Engineer: The target is a histidine kinase from Niabella, possibly a single domain of it: MKSSFFEYNSASPSPTRPLKTLVIDDESDMYYLLRNILKQRGIEALFAGSIEEGLQVLEANPDTFLVFLDNRLPDGLGFQCISLLKEITAVTVVMMTAYDTSYDRKMALNNGADDFIGKPFTKETILKMIDQTLLQRTS

The starting binder is an antibody Fv: VH: EVQLVESGGGLVQPGGSLRLSCAASGYTGDVDDLNWVRQAPGKGLEWMGWIMEIFGSAIYADSVKGRFTFSLDTSKSTAYLQMNSLRAEDTAVYYCARIDFSLQRSYWGQGTLVTVSS VL: DIQMTQSPSSLSASVGDRVTITCKASQNVFKLLAWYQQKPGKAPKALIYSASKLASGVPYRFSGSGSGTDFTLTISSLQPEDFATYYCQQGFGFTFTFGQGTKVEIK

Predicted starting complex, target first:
């Protein structure tokens, strides 16, 4: 039986919390849909129903790696607030829109979003995006 | 290079109507939003409103709501400002602008003068 | 609509002076605040975005600060080309209102 005193002095990393995302959308049905999808990867989904709430939640959770951002919110336009989100933490911002057109994709990317998802989306689309984002973080 | 050119300004009598155009060039893809800003002689800048294709409608400042209508023809990369029931206090230089706080940039036209007088 | 109040409305200054202009929002606009310079007969030119970020090509004597409701534009050493009118503009919410402007005149 080996002595534990010689092996224990290195600082071990604490167990990490589950990875976090934030859904900023005024429709709670969107949050529940995304939460159920993300649960398949063991990923926590936080919710904010407005831009102001989203900024507050992100400030309290700076380990959030991805924000799903709707472009029309009760207190403003989501794409204009992308810079505010990114100043809080290094976060991937994915815009969500009800229209899946080349115009909407260009609009999202031109305003500094990292990616874009049209509504309605599939579980497969969300999981592929998550997997790709996580791969970029660990590479 | 992004360029915005306003046109259609001129002299009009009170109660009259006028339509301004804002032609855009140098964009990657279609023009998708524009702001209208005016400045009365010797006065400050007044934001009049914004039209965005993604919303299918415009947002108007209270001062112009009901009398002015924004529209966007993405096939022509042109925005329009229809002004009705014009008043002397609508005399101003009218600018169209793309203002983007998220990308930290703005593009402004040179302005077109509208004069409302008898 | 969010109201933006600038002060002073005008000021007289000499070349080399430090100039400070303030802007107050009627509600929280976070850092979504821009500063513009306008010379007679010209369209406005952006100086500062996001309350403190210098626009491309703008001299370092211009600086901005603030967050929330209270914002400041500073010109550290006024130059002859800086005599102009300055405007703040907020970009939060659905309306993007300007302050009333501050005219900087040669003393």
């Amino acid at each position: 039986m080996k002595s534990s005193f010689f092996e224990y002095n290195s600082a071990s990393p604490s167990p990490t919390r589950p990875l976090k995302t934030l859904v900023i959308d005024d429709e709670s049905d969107m949050y529940y849909l995304l939460r159920n999808i993300l649960k398949q990867r063991g990923i926590e989904a936080l919710f904010a129903g407005s831009i102001e709430e989203g900024l507050q939640v992100l400030e309290a959770n700076p380990d959030t790696f991805l924000v799903f951002l709707d472009n029309r919110l009760p207190d403003g336009l989501g794409f204009q607030c992308i810079s505010l989100l990114k100043e809080i933490t290094a976060v991937t911002v994915v815009m969500m829109t009800a229209y899946d057109t080349s115009y909407d994709r260009k609009m999202a990317l031109n305003n500094g979003a990292d990616d874009f998802i049209g509504k309605p989306f599939t579980k497969e689309t969300i999981l592929k995006m998550i997997d790709q984002t996580l791969l970029q973080r660990t590479s | 290079e992004v360029q915005l050119v306003e046109s259609g300004g001129g002299l009009v009598q009170p109660g009259g109507s006028l339509r301004l155009s804002c032609a855009a060039s140098g964009y990657t893809g279609d023009v998708d939003d524009l702001n209208w800003v005016r400045q009365a002689p010797g006065k400050g800048l007044e934001w009049m409103g914004w039209i965005m294709e993604i919303f299918g409608s415009a947002i108007y400042a209270d001062s112009v709501k009901g009398r002015f209508t924004f529209s966007l023809d993405t096939s022509k990369s042109t925005a329009y400002l229809q002004m009705n029931s014009l008043r002397a206090e609508d005399t101003a230089v009218y600018y169209c602008a793309r203002i983007d706080f998220s990308l930290q940039r703005s593009y402004w036209g040179q302005g077109t003068l509208v004069t409302v007088s008898s | 609509d969010i109201q933006m109040t600038q002060s002073p409305s005008s000021l007289s200054a000499s070349v080399g002076d430090r100039v400070t202009i303030t802007c107050k929002a009627s509600q929280n606009v976070f850092k979504l605040l821009a500063w513009y310079q306008q010379k007679p007969g010209k369209a406005p030119k952006a100086l500062i975005y996001s309350a403190s970020k210098l626009a491309s090509g703008v001299p370092y004597r211009f600086s901005g600060s603030g967050s929330g409701t209270d914002f400041t534009l500073t010109i550290s050493s006024l130059q002859p080309e800086d005599f102009a009118t300055y405007y703040c503009q907020q970009g939060f919410g659905f309306t993007f209102t300007f302050g009333q402007g501050t005219k900087v005149e040669i003393k």

Where do they meet?

Analyst: The light chain covers the target's loop around Gly76 and nearby helices, while the heavy chain reaches from that loop to Tyr103. Binder residues are labelled heavy or light and numbered sequentially along each chain; all others are the target's. Every structure and binding effect here is a model's prediction, not an experimental finding.

Engineer: What about asparagines in place of light Phe92 and Gly93?

Analyst: The phenylalanine rests on Ile51, Asp75 and Cys81, and the glycine grazes the loop and Gln80. Predicted binding is far weaker, with no reliable pose. Lost hydrophobic packing or crowding could be responsible.

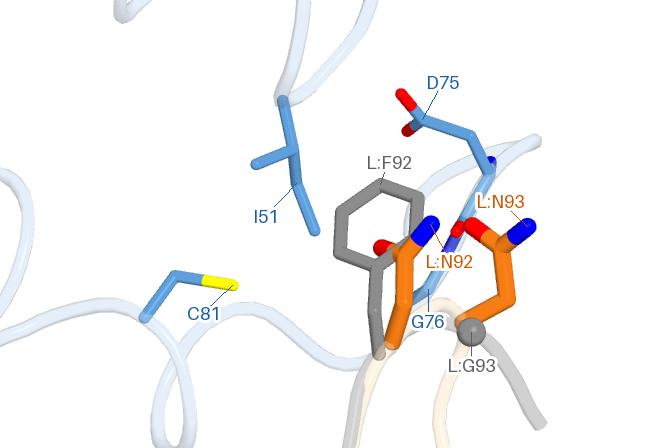
Asparagines in place of light Phe92 and Gly93, with old side chains gray, new ones orange, and target Ile51, Asp75, Gly76 and Cys81 blue. The close-ups each come from a single predicted structure, whose polar contacts are dashed; only those that persist from model to model count as bonds in the text.

Engineer: And valine in place of light Thr95?

Analyst: The threonine has no lasting target contact. Predicted binding is stronger, and this variant becomes the working design. Valine also stays off the target. Heavy Ser102 gains a hydrogen bond to Ser83 while other contacts lapse, so the effect may be indirect.

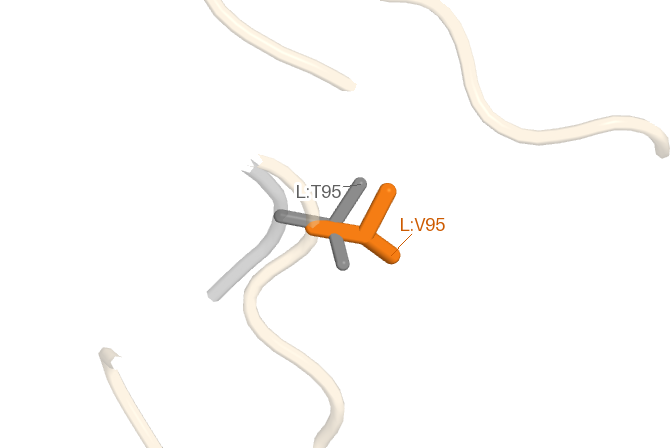
Valine in place of light Thr95, with no target residue close enough to draw.

Engineer: Isoleucine in place of heavy Glu53, with leucine in place of light Phe94?

Analyst: The glutamate brushes Tyr103, and the phenylalanine lies against Gly76 and Leu77. The pair makes predicted binding much weaker. Isoleucine packs against Tyr103 and leucine keeps both loop partners, so the contacts don't explain the loss.

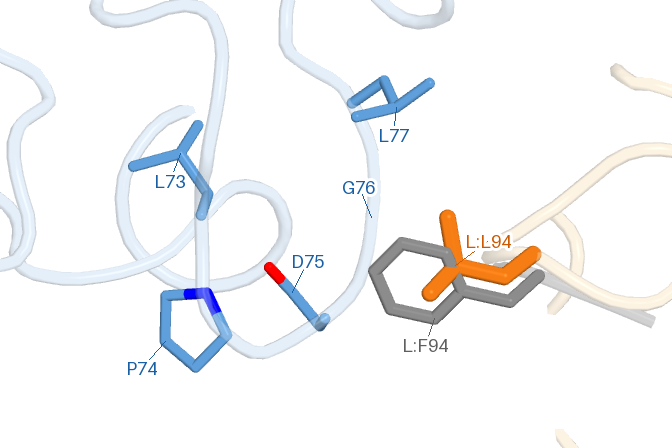
Leucine in place of light Phe94, beside target Leu73 through Leu77.

Engineer: How about alanine in place of heavy Phe55 and glutamine in place of light Gly93?

Analyst: The ring contacts Asn71, Arg72 and Leu77, and the glycine's backbone hydrogen-bonds to Gln80. Predicted binding is far weaker, and no dependable pose emerges. Either removing the ring or adding bulk beside the loop might be the cause.

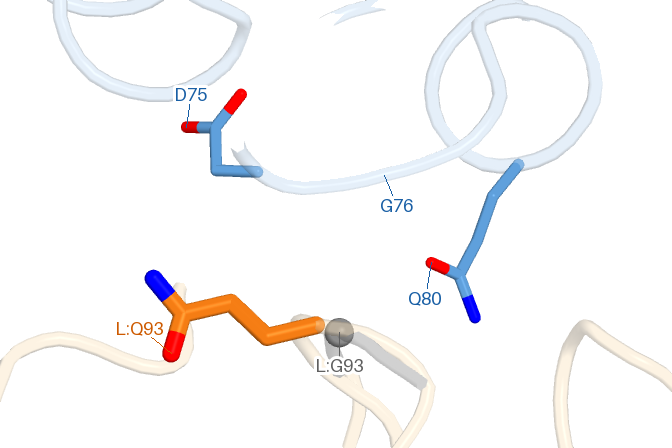
Glutamine in place of light Gly93, near target Asp75, Gly76 and Gln80.

Engineer: Asparagine in place of light Gly91?

Analyst: This glycine's backbone also bonds to Gln80. The swap alone leaves predicted binding much weaker. Asparagine only skims Gln80, and heavy Ser102 shifts its hydrogen bond from Ser83 to Asn111. Glycine may allow a backbone shape that other residues adopt less easily.

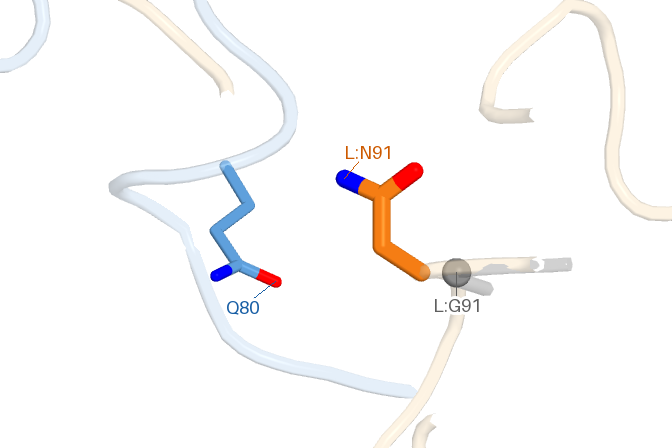
Asparagine in place of light Gly91, beside target Gln80.

Engineer: What about glutamate in place of heavy Ser57 and tyrosine in place of light Phe94?

Analyst: The serine just reaches Arg72, while the phenylalanine covers Gly76 and Leu77. Predicted binding is stronger, and both swaps join the working design. Glutamate forms a salt bridge with Arg72. Tyrosine keeps the ring's packing and adds hydrogen bonds to the backbone of Leu73 and Gly76. Either or both could account for the gain.

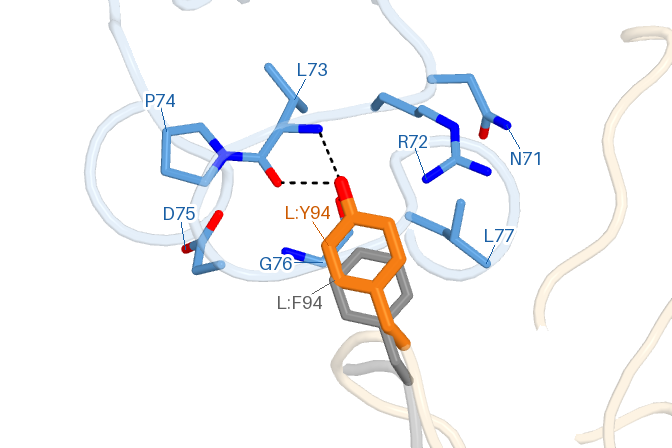
Tyrosine in place of light Phe94, along target Asn71 through Leu77.

Engineer: Proline in place of heavy Ser102?

Analyst: The serine hydrogen-bonds to Ser83. With proline, predicted binding is weaker. It merely grazes Asn111 and has neither a hydroxyl nor a backbone NH to donate, so the lost bond probably matters.

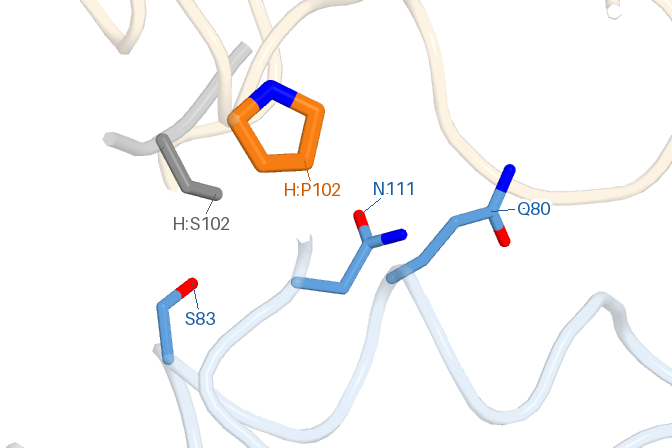
Proline in place of heavy Ser102, near target Gln80, Ser83 and Asn111.

Engineer: And aspartate in place of heavy Leu103?

Analyst: The leucine has no consistent target partner in the working design. Predicted binding is about the same, and the swap is not kept. Aspartate finds no partner either, which may be why its charge is tolerated.

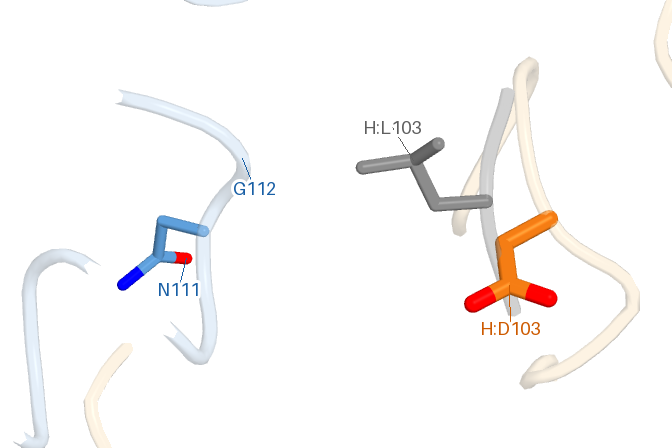
Aspartate in place of heavy Leu103, near target Asn111 and Gly112.

Engineer: Histidine in place of heavy Phe55?

Analyst: That ring now sits against Asn71, Phe79 and Met95. Predicted binding holds roughly level, so phenylalanine stays. Histidine instead leans on Tyr99 and hydrogen-bonds to Asp104, apparently an even trade.

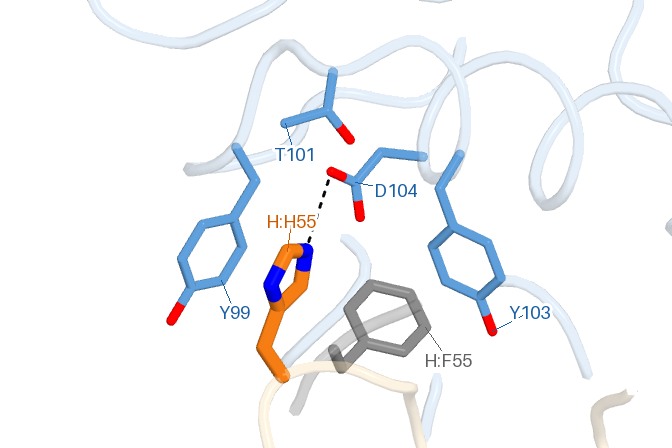
Histidine in place of heavy Phe55, near target Tyr99, Tyr103 and Asp104.

Engineer: What does lysine in place of light Gly93 do?

Analyst: The glycine lightly touches Asp75, Gly76 and Leu77. Predicted binding becomes far weaker, without a trustworthy pose. Although Asp75 offers an opposite charge, there is probably too little room for a long side chain, or the backbone needs glycine's flexibility.

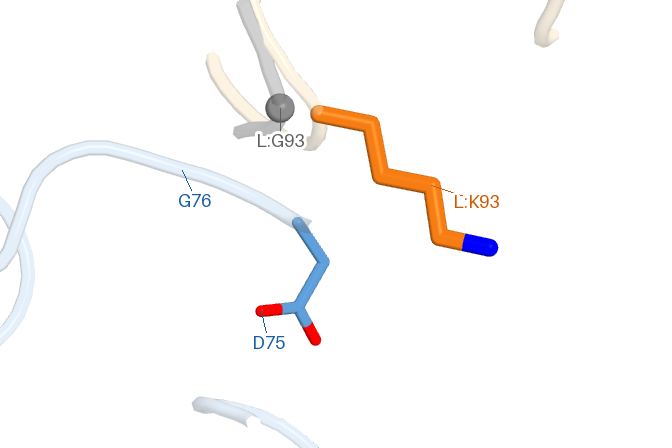
Lysine in place of light Gly93, beside target Asp75 and Gly76.

Engineer: Isoleucine in place of light Gly91, plus glycine in place of light Tyr94?

Analyst: Light Gly91 brushes Gln80, while the tyrosine packs and hydrogen-bonds along the loop. This variant has weaker predicted binding. Isoleucine still brushes Gln80, but the new glycine hardly reaches Gly76 and Leu77. Losing the tyrosine's contacts is a plausible cause, though the swaps aren't separated.

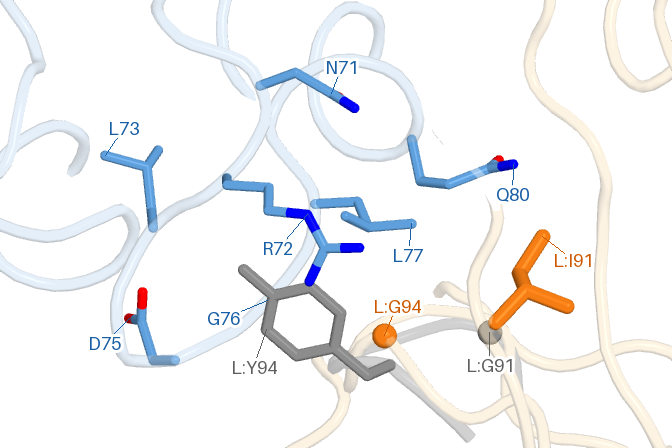
Isoleucine in place of light Gly91 and glycine in place of light Tyr94, near target Leu73, Gly76, Leu77 and Gln80.

Engineer: Leucine in place of heavy Gly29, together with proline in place of heavy Ser102?

Analyst: The glycine has no stable target contact, and the serine bonds to Ser83. Predicted binding comes out weaker. Leucine finds no partner, and proline only skims Ser83 and Asn111. As with proline alone, the missing bond is the likely cost.

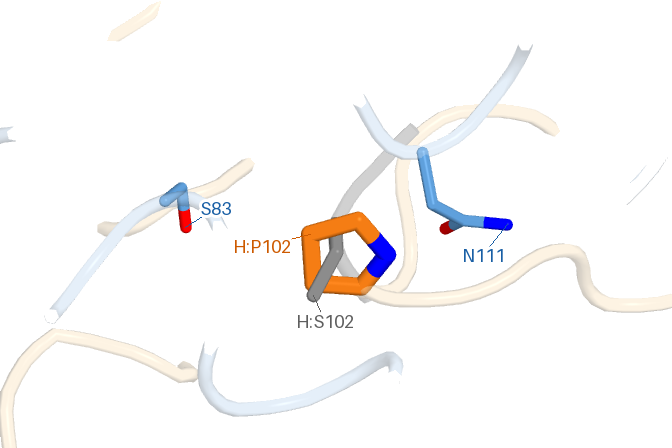
Proline in place of heavy Ser102, beside target Ser83 and Asn111.

Engineer: How about isoleucine in place of heavy Val31 and leucine in place of heavy Met52?

Analyst: The valine makes no regular contact, while the methionine presses on Leu77. The result is weaker predicted binding. Isoleucine just grazes Tyr103, and leucine scarcely meets Leu77. Perhaps branched leucine lacks methionine's reach, but either swap could contribute.

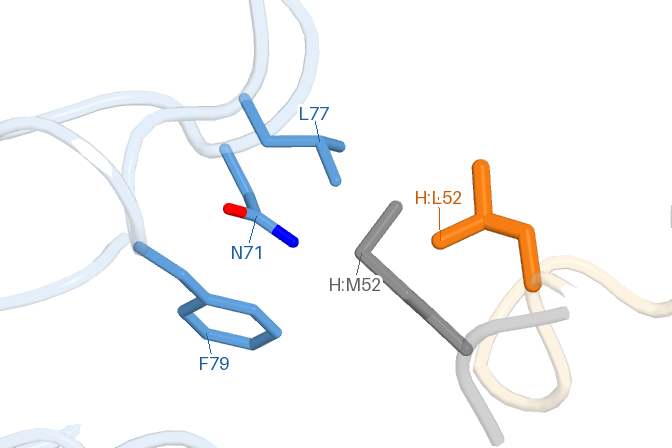
Leucine in place of heavy Met52, near target Asn71, Leu77 and Phe79.

Engineer: Glutamine in place of heavy Met52, with histidine in place of light Tyr94?

Analyst: Both old residues touch Leu77, and the tyrosine bonds to the backbone of Leu73 and Gly76. Predicted binding is essentially unchanged, so the working design stands. Glutamine hydrogen-bonds to Asn71, possibly offsetting lost packing. Histidine keeps the backbone bonds and covers Pro74, Gly76 and Leu77, suggesting another polar ring can serve.

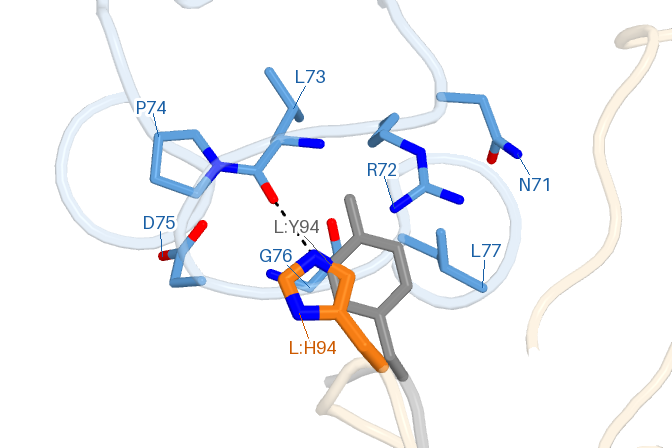
Histidine in place of light Tyr94, along target Asn71 through Leu77.

Engineer: Arginine in place of light Leu32 and leucine in place of light Phe92?

Analyst: Light Leu32 meets Leu84, and the phenylalanine covers Ile51, Asp75 and Cys81. Predicted binding is much weaker, and the binder can't be placed reliably. A charge on this largely hydrophobic patch could be costly, as could losing the ring.

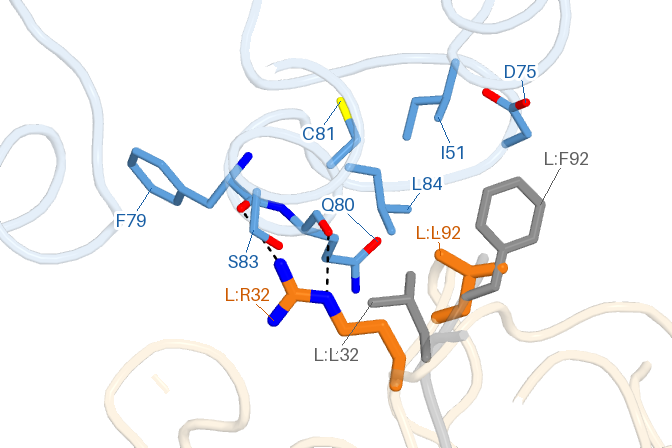
Arginine in place of light Leu32 and leucine in place of light Phe92, near target Ile51, Asp75, Cys81 and Leu84.

Engineer: What about glutamine in place of heavy Phe101 and threonine in place of light Phe92?

Analyst: The heavy-chain ring grazes Gln80, and the light-chain ring rests on Ile51, Asp75 and Cys81. Far weaker predicted binding follows, with the pose uncertain. Threonine is probably too small to cover that patch, although the other swap may matter too.

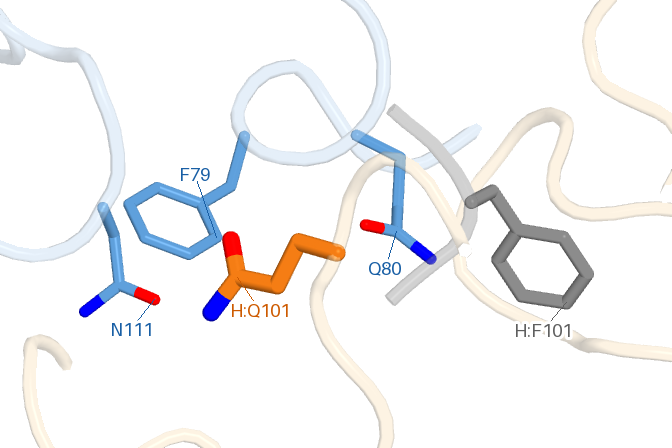
Glutamine in place of heavy Phe101, near target Phe79, Gln80 and Asn111.

Engineer: Which design is best overall?

Analyst: The one with valine in place of light Thr95, tyrosine in place of light Phe94 and glutamate in place of heavy Ser57. Its predicted binding is far stronger than at the start, with moderate confidence in the modelled interface.

Its sequence is: VH: EVQLVESGGGLVQPGGSLRLSCAASGYTGDVDDLNWVRQAPGKGLEWMGWIMEIFGEAIYADSVKGRFTFSLDTSKSTAYLQMNSLRAEDTAVYYCARIDFSLQRSYWGQGTLVTVSS VL: DIQMTQSPSSLSASVGDRVTITCKASQNVFKLLAWYQQKPGKAPKALIYSASKLASGVPYRFSGSGSGTDFTLTISSLQPEDFATYYCQQGFGYVFTFGQGTKVEIK

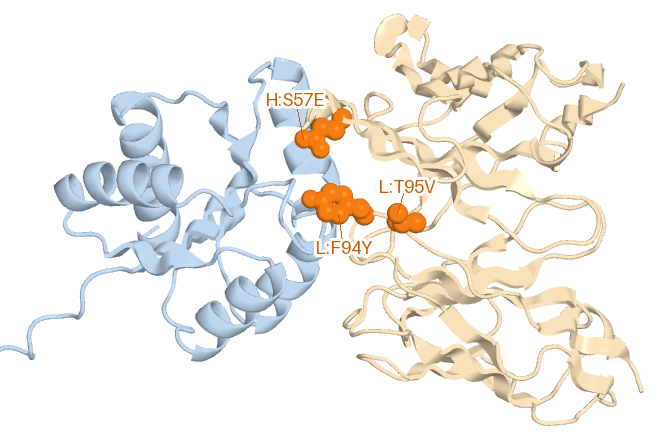
The whole complex, with the target pale blue, the binder pale orange and side chains that differ from the start as orange spheres.

Engineer: So what does this target want from a binder?

Analyst: Along the target's loop, the predictions favor a hydrogen-bonding ring at light 94 and an acidic side chain at heavy 57 facing Arg72, though those gains come as a pair. They also favor hydrophobic cover from light Phe92 and Leu32, a hydrogen-bonding serine at heavy 102 and, for unclear reasons, valine at light 95. Heavy 55 accepts phenylalanine or histidine, and heavy 103 tolerates a negative charge. Heavy Trp50, light Phe30 and light Phe96 add aromatic packing but are never varied.

The predictions argue against replacing light Gly91 or Gly93, or putting proline at heavy 102. Every variant lacking light Phe92 also has far weaker predicted binding, although each carries a second swap.